# Fitting a minibinder to a NodB homology domain

This site on a bacterial NodB homology domain-containing protein posed a mixed chemical problem: aromatic and aliphatic surfaces lay among charged side chains and exposed loop backbone. A binder had to cover the greasy parts without stranding polar groups. All structures and binding outcomes here were computed, and none was measured experimentally.

Target: MRLAHNIGNIKHSNYHTREQILACEEPIGFDGVYRSVYKNQDVLRNKSGIMFVMGDHLGGNNEFDLENVPKLESFCTLGEVKELCRRYDFEIGWHTWSHRNLCELSEREITQEVAAPFQTKYFRYPYGEYNDLVVQCVKRAGYKQAYAVTQGVHDDPYRLFSNYVDWI

Starting binder: SIEEAIEKGKELLEKAKSLPKEEENAIDLILIYLEFVHALPEVISDDMLVDVFKYILSSKDTEEKFDRAIEAMEDLLEELEEKAQ

Predicted structure:
């Protein structure tokens, strides 16, 4: 399954517009998940995908990543994400605790970052970055599918390709 | 069931207690803890599990990490046993 990647939010970011989300016919991966997705949740009707959460940033904001994002934005709480997954055809996934680049970490540090405190089948690599050690740690943690972005491939469930919503 | 989760949880708790509290066993501890919490029934809230794991990860050294993980498993088992009554 190819997963369209949405790294922004719908109304409080210039990443993707409401119209771009509505036009996406592939499953959508929301990273974060921004509260603008919750506030504009009607766009999720007739969509499917995965909501990848960061354990340390649930209910917080994207201040840790301002070098890579256009502005400060708030993330959903875990309760808000679970509510969206109950209402719509979305499942919860894991996006590490702190959103560190896993390729820069030790095996122990990677193992801790990928350890989700609840069961989920789906993982997303921060920045889409992975190496063989990172993949080994993700497999050992019990994930069934792990998504990069354009660094991924189509025939390895632990190195999956995603494109951006507007790339179609 | 709650009863099956309690039985498996007790087994995993003993496995964690059998590990020497040293850096070389830290990965095994984390993996045991993951197996434990992933077997918990839905009556244990995910919000609590997030908070508990943050407590474990904030430990100052390896011995404290082991102690916090074992404490968490014991407390979660006690809660399950109370809910099974």
């Amino acid at each position: 399954m190819r997963l369209a990647h949405n790294i922004g939010n719908i109304k409080h970011s210039n990443y993707h517009t409401r119209e771009q989300i509505l036009a996406c016919e592939e499953p959508i991966g929301f990273d974060g998940v921004y509260r603008s997705v919750y506030k504009n949740q009607d766009v999720l009707r007739n969509k499917s995908g995965i909501m990848f959460v960061m354990g340390d940033h649930l209910g917080g904001n994207n201040e840790f990543d301002l070098e890579n994002v256009p502005k400060l934005e708030s993330f959903c709480t875990l309760g808000e994400v679970k509510e969206l997954c109950r209402r719509y055809d979305f499942e919860i996934g894991w996006h590490t605790w702190s959103h560190r680049n896993l390729c820069e970490l030790s095996e122990r540090e990677i193992t801790q970052e990928v350890a989700a405190p609840f069961q989920t089948k789906y993982f997303r690599y921060p920045y889409g970055e992975y190496n063989d050690l990172v993949v080994q740690c993700v497999k050992r943690a019990g994930y069934k599918q792990a998504y990069a972005v354009t660094q991924g491939v189509h025939d390895d469930p632990y190195r999956l390709f995603s494109n951006y919503v507007d790339w179609i | 069931s709650i009863e099956e989760a309690i039985e498996k949880g007790k087994e995993l708790l003993e496995k964690a207690k059998s590990l020497p509290k040293e850096e070389e066993n830290a990965i095994d501890l984390i993996l045991i803890y993951l197996e434990f919490v992933h077997a918990l029934p839905e009556v244990i809230s995910d919000d609590m599990l997030v908070d508990v794991f943050k407590y474990i990860l904030s430990s100052k050294d390896t011995e404290e990490k082991f102690d916090r993980a074992i404490e968490a498993m014991e407390d979660l088992l006690e809660e399950l046993e109370e809910k099974a009554q």

The 85-residue binder met the target mainly through helices 2 and 3. Each mutant was compared with the parent sequence, meaning the best design up to that point.

## Leu34→Asn

In this binder, Leu34→Asn was predicted to boost binding. Both side chains lay against target Ala115 from helix 2, and binder Val50 lost its contact with target Phe118, so the contacts did not explain the gain. The mutant became the parent sequence.

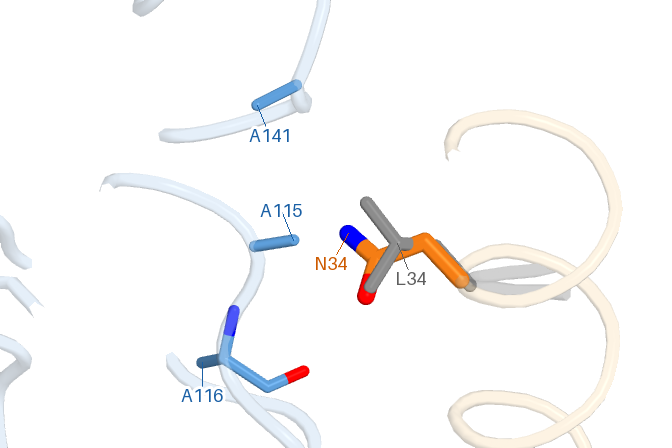
Leu34→Asn beside target Ala115, Ala116 and Ala141, with the old side chain gray, the new one orange and target residues blue. Throughout, dashed lines are the polar contacts of just the one model drawn; the description keeps to bonds found in a majority of the models.

## Ser1→Met, His38→Gln and Val50→Leu

The predicted effect of these replacements was stronger binding. Position 1 made no lasting contact. On helix 2, His38 had hydrogen-bonded to the target backbone at Ala116 and Phe118; Gln38 bonded to it at Phe118 and Thr120, and its own backbone bonded to Gln119. On helix 3, the longer Leu50 kept target Trp97 and reached Leu58 and Leu78. Binder Asn34 also gained a hydrogen bond to target Ala141's backbone. Both polar pairing and hydrophobic filling may have helped, and all three replacements were carried forward.

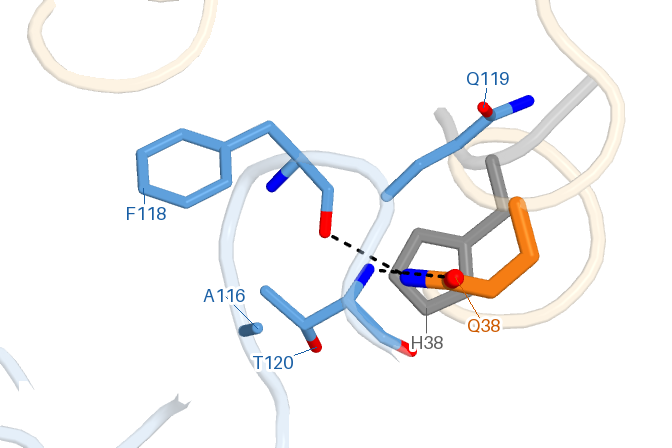
His38→Gln beside target Ala116, Phe118, Gln119 and Thr120.

## Leu31→Ile and Lys65→Glu

Carrying this pair, the binder was essentially unchanged in predicted binding. Ile31, on helix 2, kept target Arg140 but lost Thr111. On helix 4, Glu65 turned a like-charge encounter with target Arg108 into a salt bridge, but gave up a hydrogen bond to Gln112. Gains and losses may have cancelled, and the parent sequence stayed.

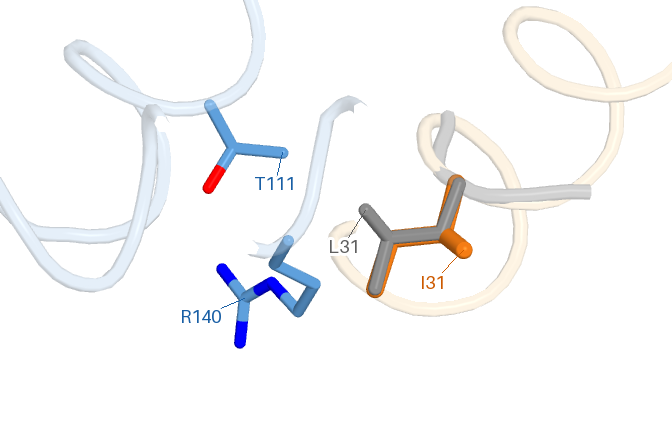
Leu31→Ile beside target Thr111 and Arg140.

## Phe53→Val

After Phe53→Val, the binder was predicted to bind more loosely. The ring on helix 3 had spanned target Trp97, Ala115, Ala116 and Pro117. Valine reached neither alanine, and the binder settled differently, suggesting that the ring's breadth helped seat it. Phe53 was retained.

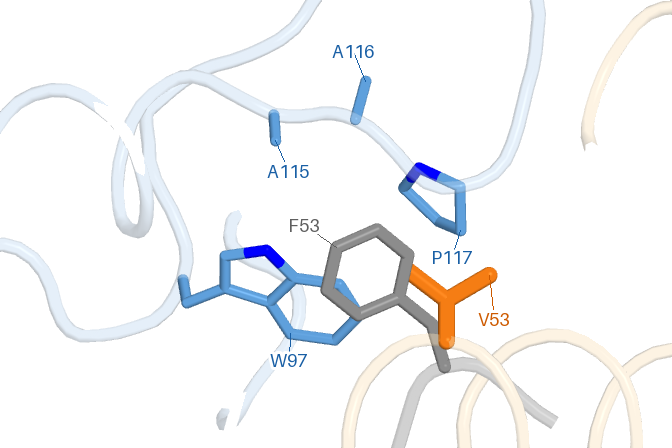
Phe53→Val beside target Trp97, Ala115, Ala116 and Pro117.

## Leu31→Lys, Asn34→Lys and Asp47→Ser

With these in place, the target was predicted to be engaged far worse than by the parent sequence. No reliable binding arrangement emerged. Leu31 had rested against target Thr111 and Arg140, Asn34 had bonded to Ala141, and Asp47, on helix 3, had only grazed Leu78 and Gly79. Two lysines near target Arg140 plausibly brought repulsion, though none was tested alone. The mutant was dropped.

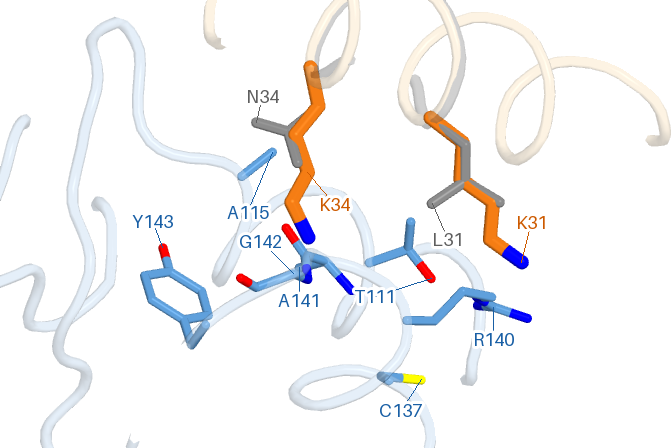
Asn34→Lys and Leu31→Lys, overlaid on the parent's pose, near target Thr111, Ala115, Arg140 and Ala141.

## Lys65→Gln

The Lys65→Gln mutant was modelled to engage the target about as strongly as the parent sequence did. Neutral glutamine hydrogen-bonded to both target Arg108 and Gln112, and binder Thr62 also bonded to Arg108. Such bonds may gain little where water competes for them. Lys65 stayed.

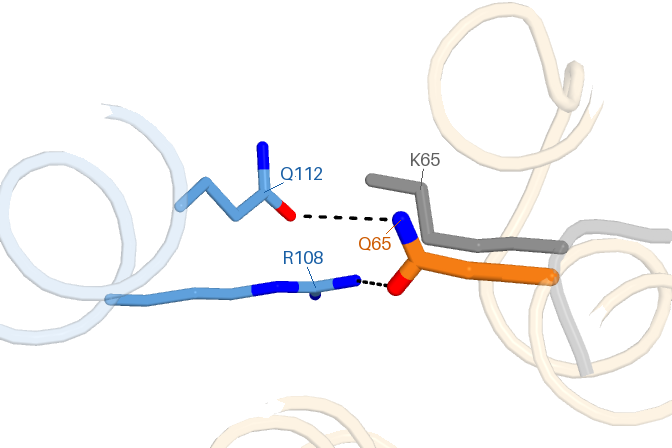
Lys65→Gln beside target Arg108 and Gln112.

## Leu31→Asn and Phe53→Met

This pair reduced predicted binding. Asn31 lost target Thr111 and Arg140 and merely brushed Ala141. Met53, like valine, kept Trp97 and Pro117 but missed both alanines, and the binder moved. Lost nonpolar contact at either position could have been responsible, and neither replacement was kept.

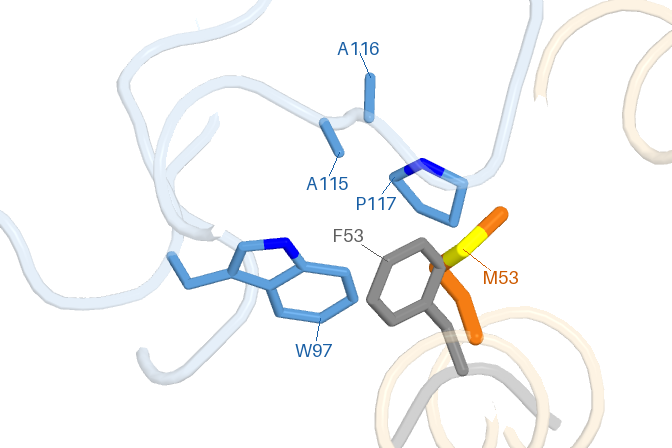
Phe53→Met beside target Trp97, Ala115, Ala116 and Pro117.

## Glu23→Trp, Phe53→Met and Leu57→Tyr

The expected effect of this trio was much weaker binding. On helix 2, Trp23 lay against target Glu107 and Arg108 but could not replace glutamate's salt bridge to that arginine. Met53 again missed the alanines, while Tyr57, on helix 3, kept target Gln112 and lost Trp97. The added aromatic bulk apparently did not repay these losses, and the mutant was discarded.

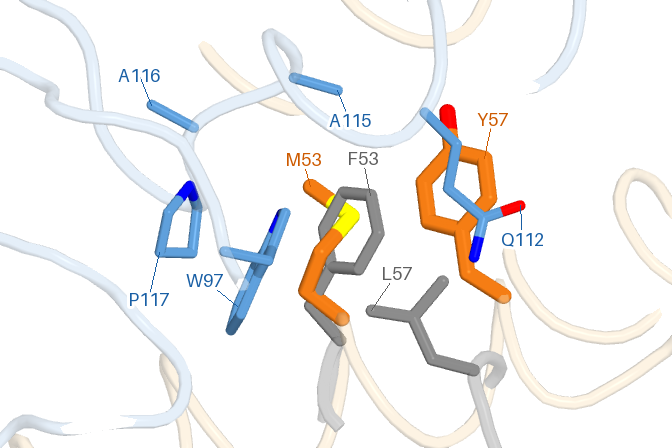
Phe53→Met and Leu57→Tyr beside target Trp97, Gln112, Ala115, Ala116 and Pro117.

## Gln38→Leu and Phe53→Ile

Carrying these replacements, the binder was severely impaired in predicted binding, with no dependable placement on the target. Leucine lacks the amide through which Gln38 had bonded to the target's loop backbone, and isoleucine lacks the breadth of Phe53. Two anchors may have failed together; the parent sequence stood.

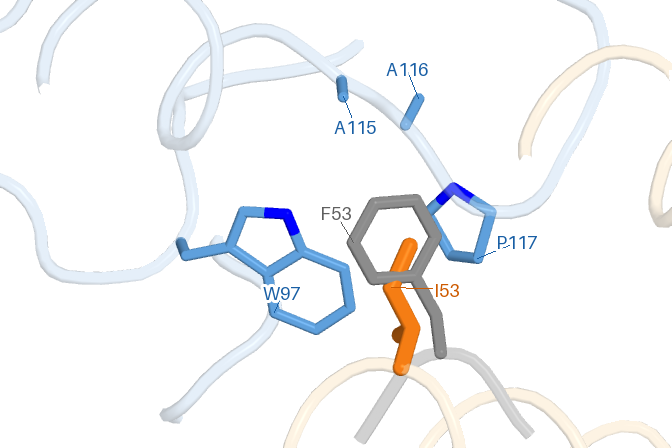
Phe53→Ile beside target Trp97, Ala115, Ala116 and Pro117.

## Glu23→Asp, Ile27→Leu and Ile30→Ala

After these helix 2 replacements, the binder was expected to bind far more loosely. Its position became uncertain. In the parent sequence, Glu23 had paired with target Arg108, Ile27 had touched Glu107 and Arg108, and Ile30 had covered Thr111 and Gln112. Shortening two side chains and reshaping the third probably spoiled the fit to this target helix. None was kept.

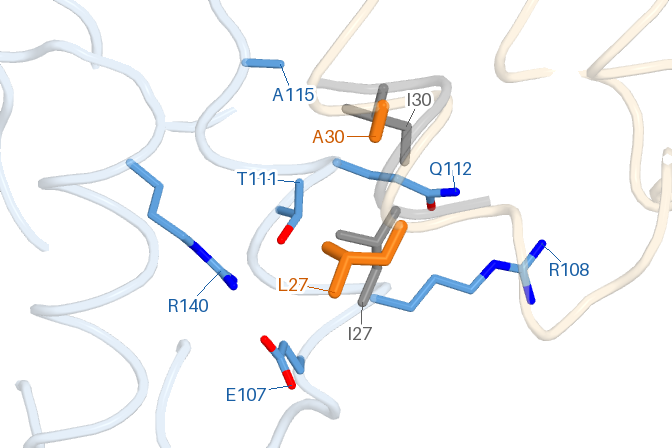
Ile27→Leu and Ile30→Ala beside target Glu107, Arg108, Thr111 and Gln112.

## Glu22→Lys and Lys65→Leu

With this pair in place, the target was engaged better than by the parent sequence, according to the prediction. Loop position 22 made no lasting contact before or after. Leu65 only skimmed target Arg108, shedding both the like-charge encounter and the Gln112 bond, while binder Ile27 gained target Thr111. Charge relief alone seemed insufficient, since Gln65 had offered it without benefit. The cause remained unclear, and both replacements were carried forward.

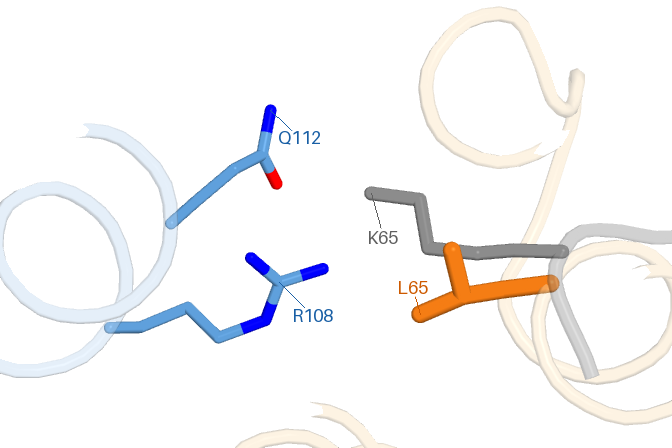
Lys65→Leu beside target Arg108 and Gln112.

## Leu40→Asn

The Leu40→Asn mutant was predicted to engage the target far less strongly than the parent sequence did. This loop residue lost its backbone hydrogen bond to target Gln119, the binder repositioned, and its Glu23 parted from target Arg108. Because asparagine has the same backbone groups, the effect was presumably indirect, perhaps through loop shape. Leu40 stayed.

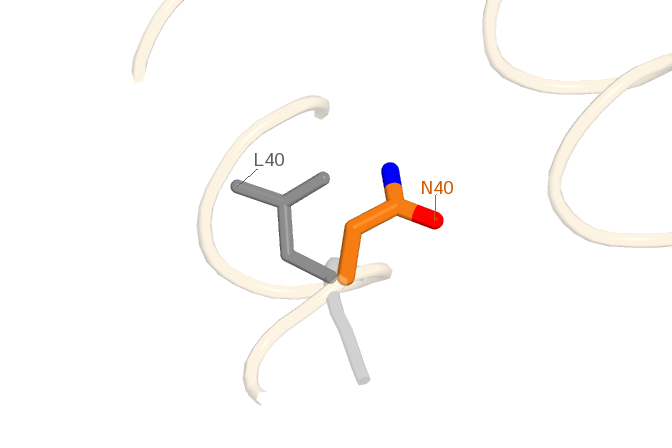
Leu40→Asn, with the old binder overlaid on the new pose and no target residue near enough to draw.

## Glu23→Lys and Ile30→Arg

These replacements sharply reduced predicted binding. Lys23 lost the salt bridge to target Arg108, while Arg30 left Thr111 and Gln112 and only grazed Ala116. The binder was displaced, plausibly because two positive charges suited this arginine-bearing helix poorly. The mutant was dropped.

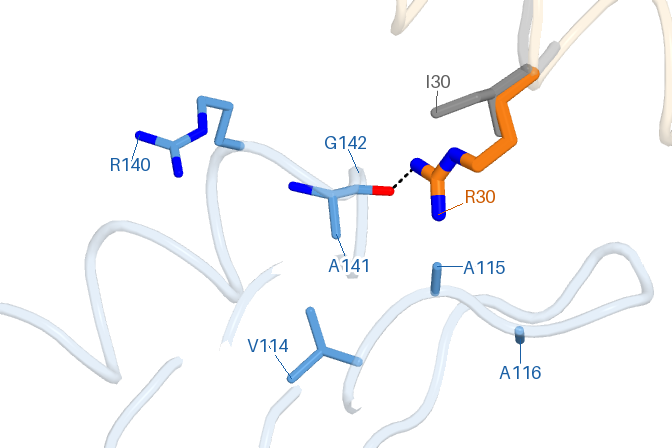
Ile30→Arg, with the old binder overlaid on the new pose, near target Ala115, Ala116 and Arg140.

## Ala39→Ser and Leu49→Trp

The computed effect of this pair was weaker binding. Position 39, on helix 2, brushed target Gln119 either way. On helix 3, Trp49 lost leucine's contact with target Phe118 and scarcely reached Pro117; binder Asp46 lost Phe118 too. The indole may have been too bulky, and neither replacement was kept.

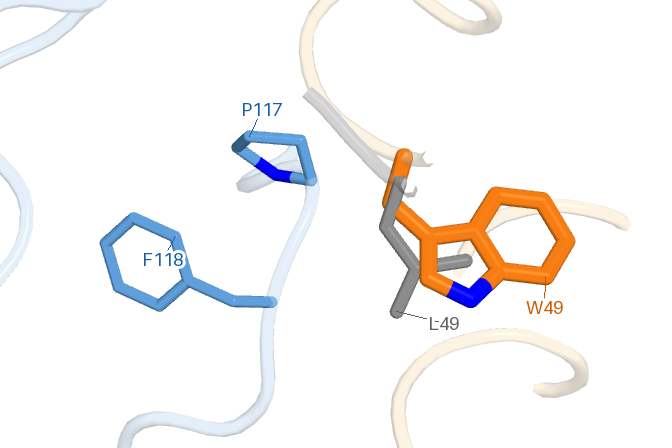
Leu49→Trp beside target Pro117 and Phe118.

## Leu31→Val

Carrying Leu31→Val, the binder was about unchanged in predicted binding. Valine, like isoleucine, kept target Arg140 and lost Thr111, suggesting that the latter contact was dispensable here. Leu31 remained.

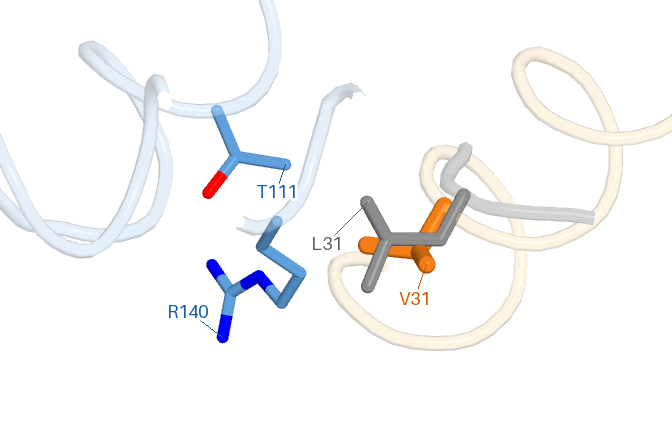
Leu31→Val beside target Thr111 and Arg140.

## What this target wants

The best design carried Ser1→Met, Glu22→Lys, Leu34→Asn, His38→Gln, Val50→Leu and Lys65→Leu. It had a confidently modelled interface and was predicted to bind far better than the start.

Final binder: MIEEAIEKGKELLEKAKSLPKKEENAIDLILIYNEFVQALPEVISDDMLLDVFKYILSSKDTEELFDRAIEAMEDLLEELEEKAQ

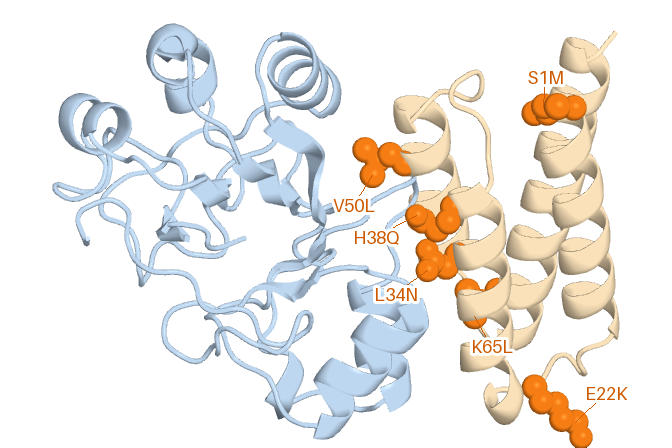
The final complex, with the target pale blue, the binder pale orange and the replaced side chains as orange spheres.

The predictions favored a hydrophobic center, with binder Phe53 spanning target Trp97 and Ala115 through Pro117, supported by leucines at 49, 50 and 57. Along helix 2 they favored Ile27 and Ile30 against the target helix, and a modest aliphatic residue at 31. The preferred polar partners were binder Asn34 and Gln38 for the target's backbone, and Glu23 for target Arg108. Binder Asp46 also paired with target Lys82, but was never varied. Position 65 tolerated varied chemistry.

The predictions argued against shrinking Phe53 or making Leu40 an asparagine. Less certainly, because those replacements came in groups, they disfavored positive charges at binder positions 23, 30, 31 and 34, and large aromatics at 23, 49 and 57.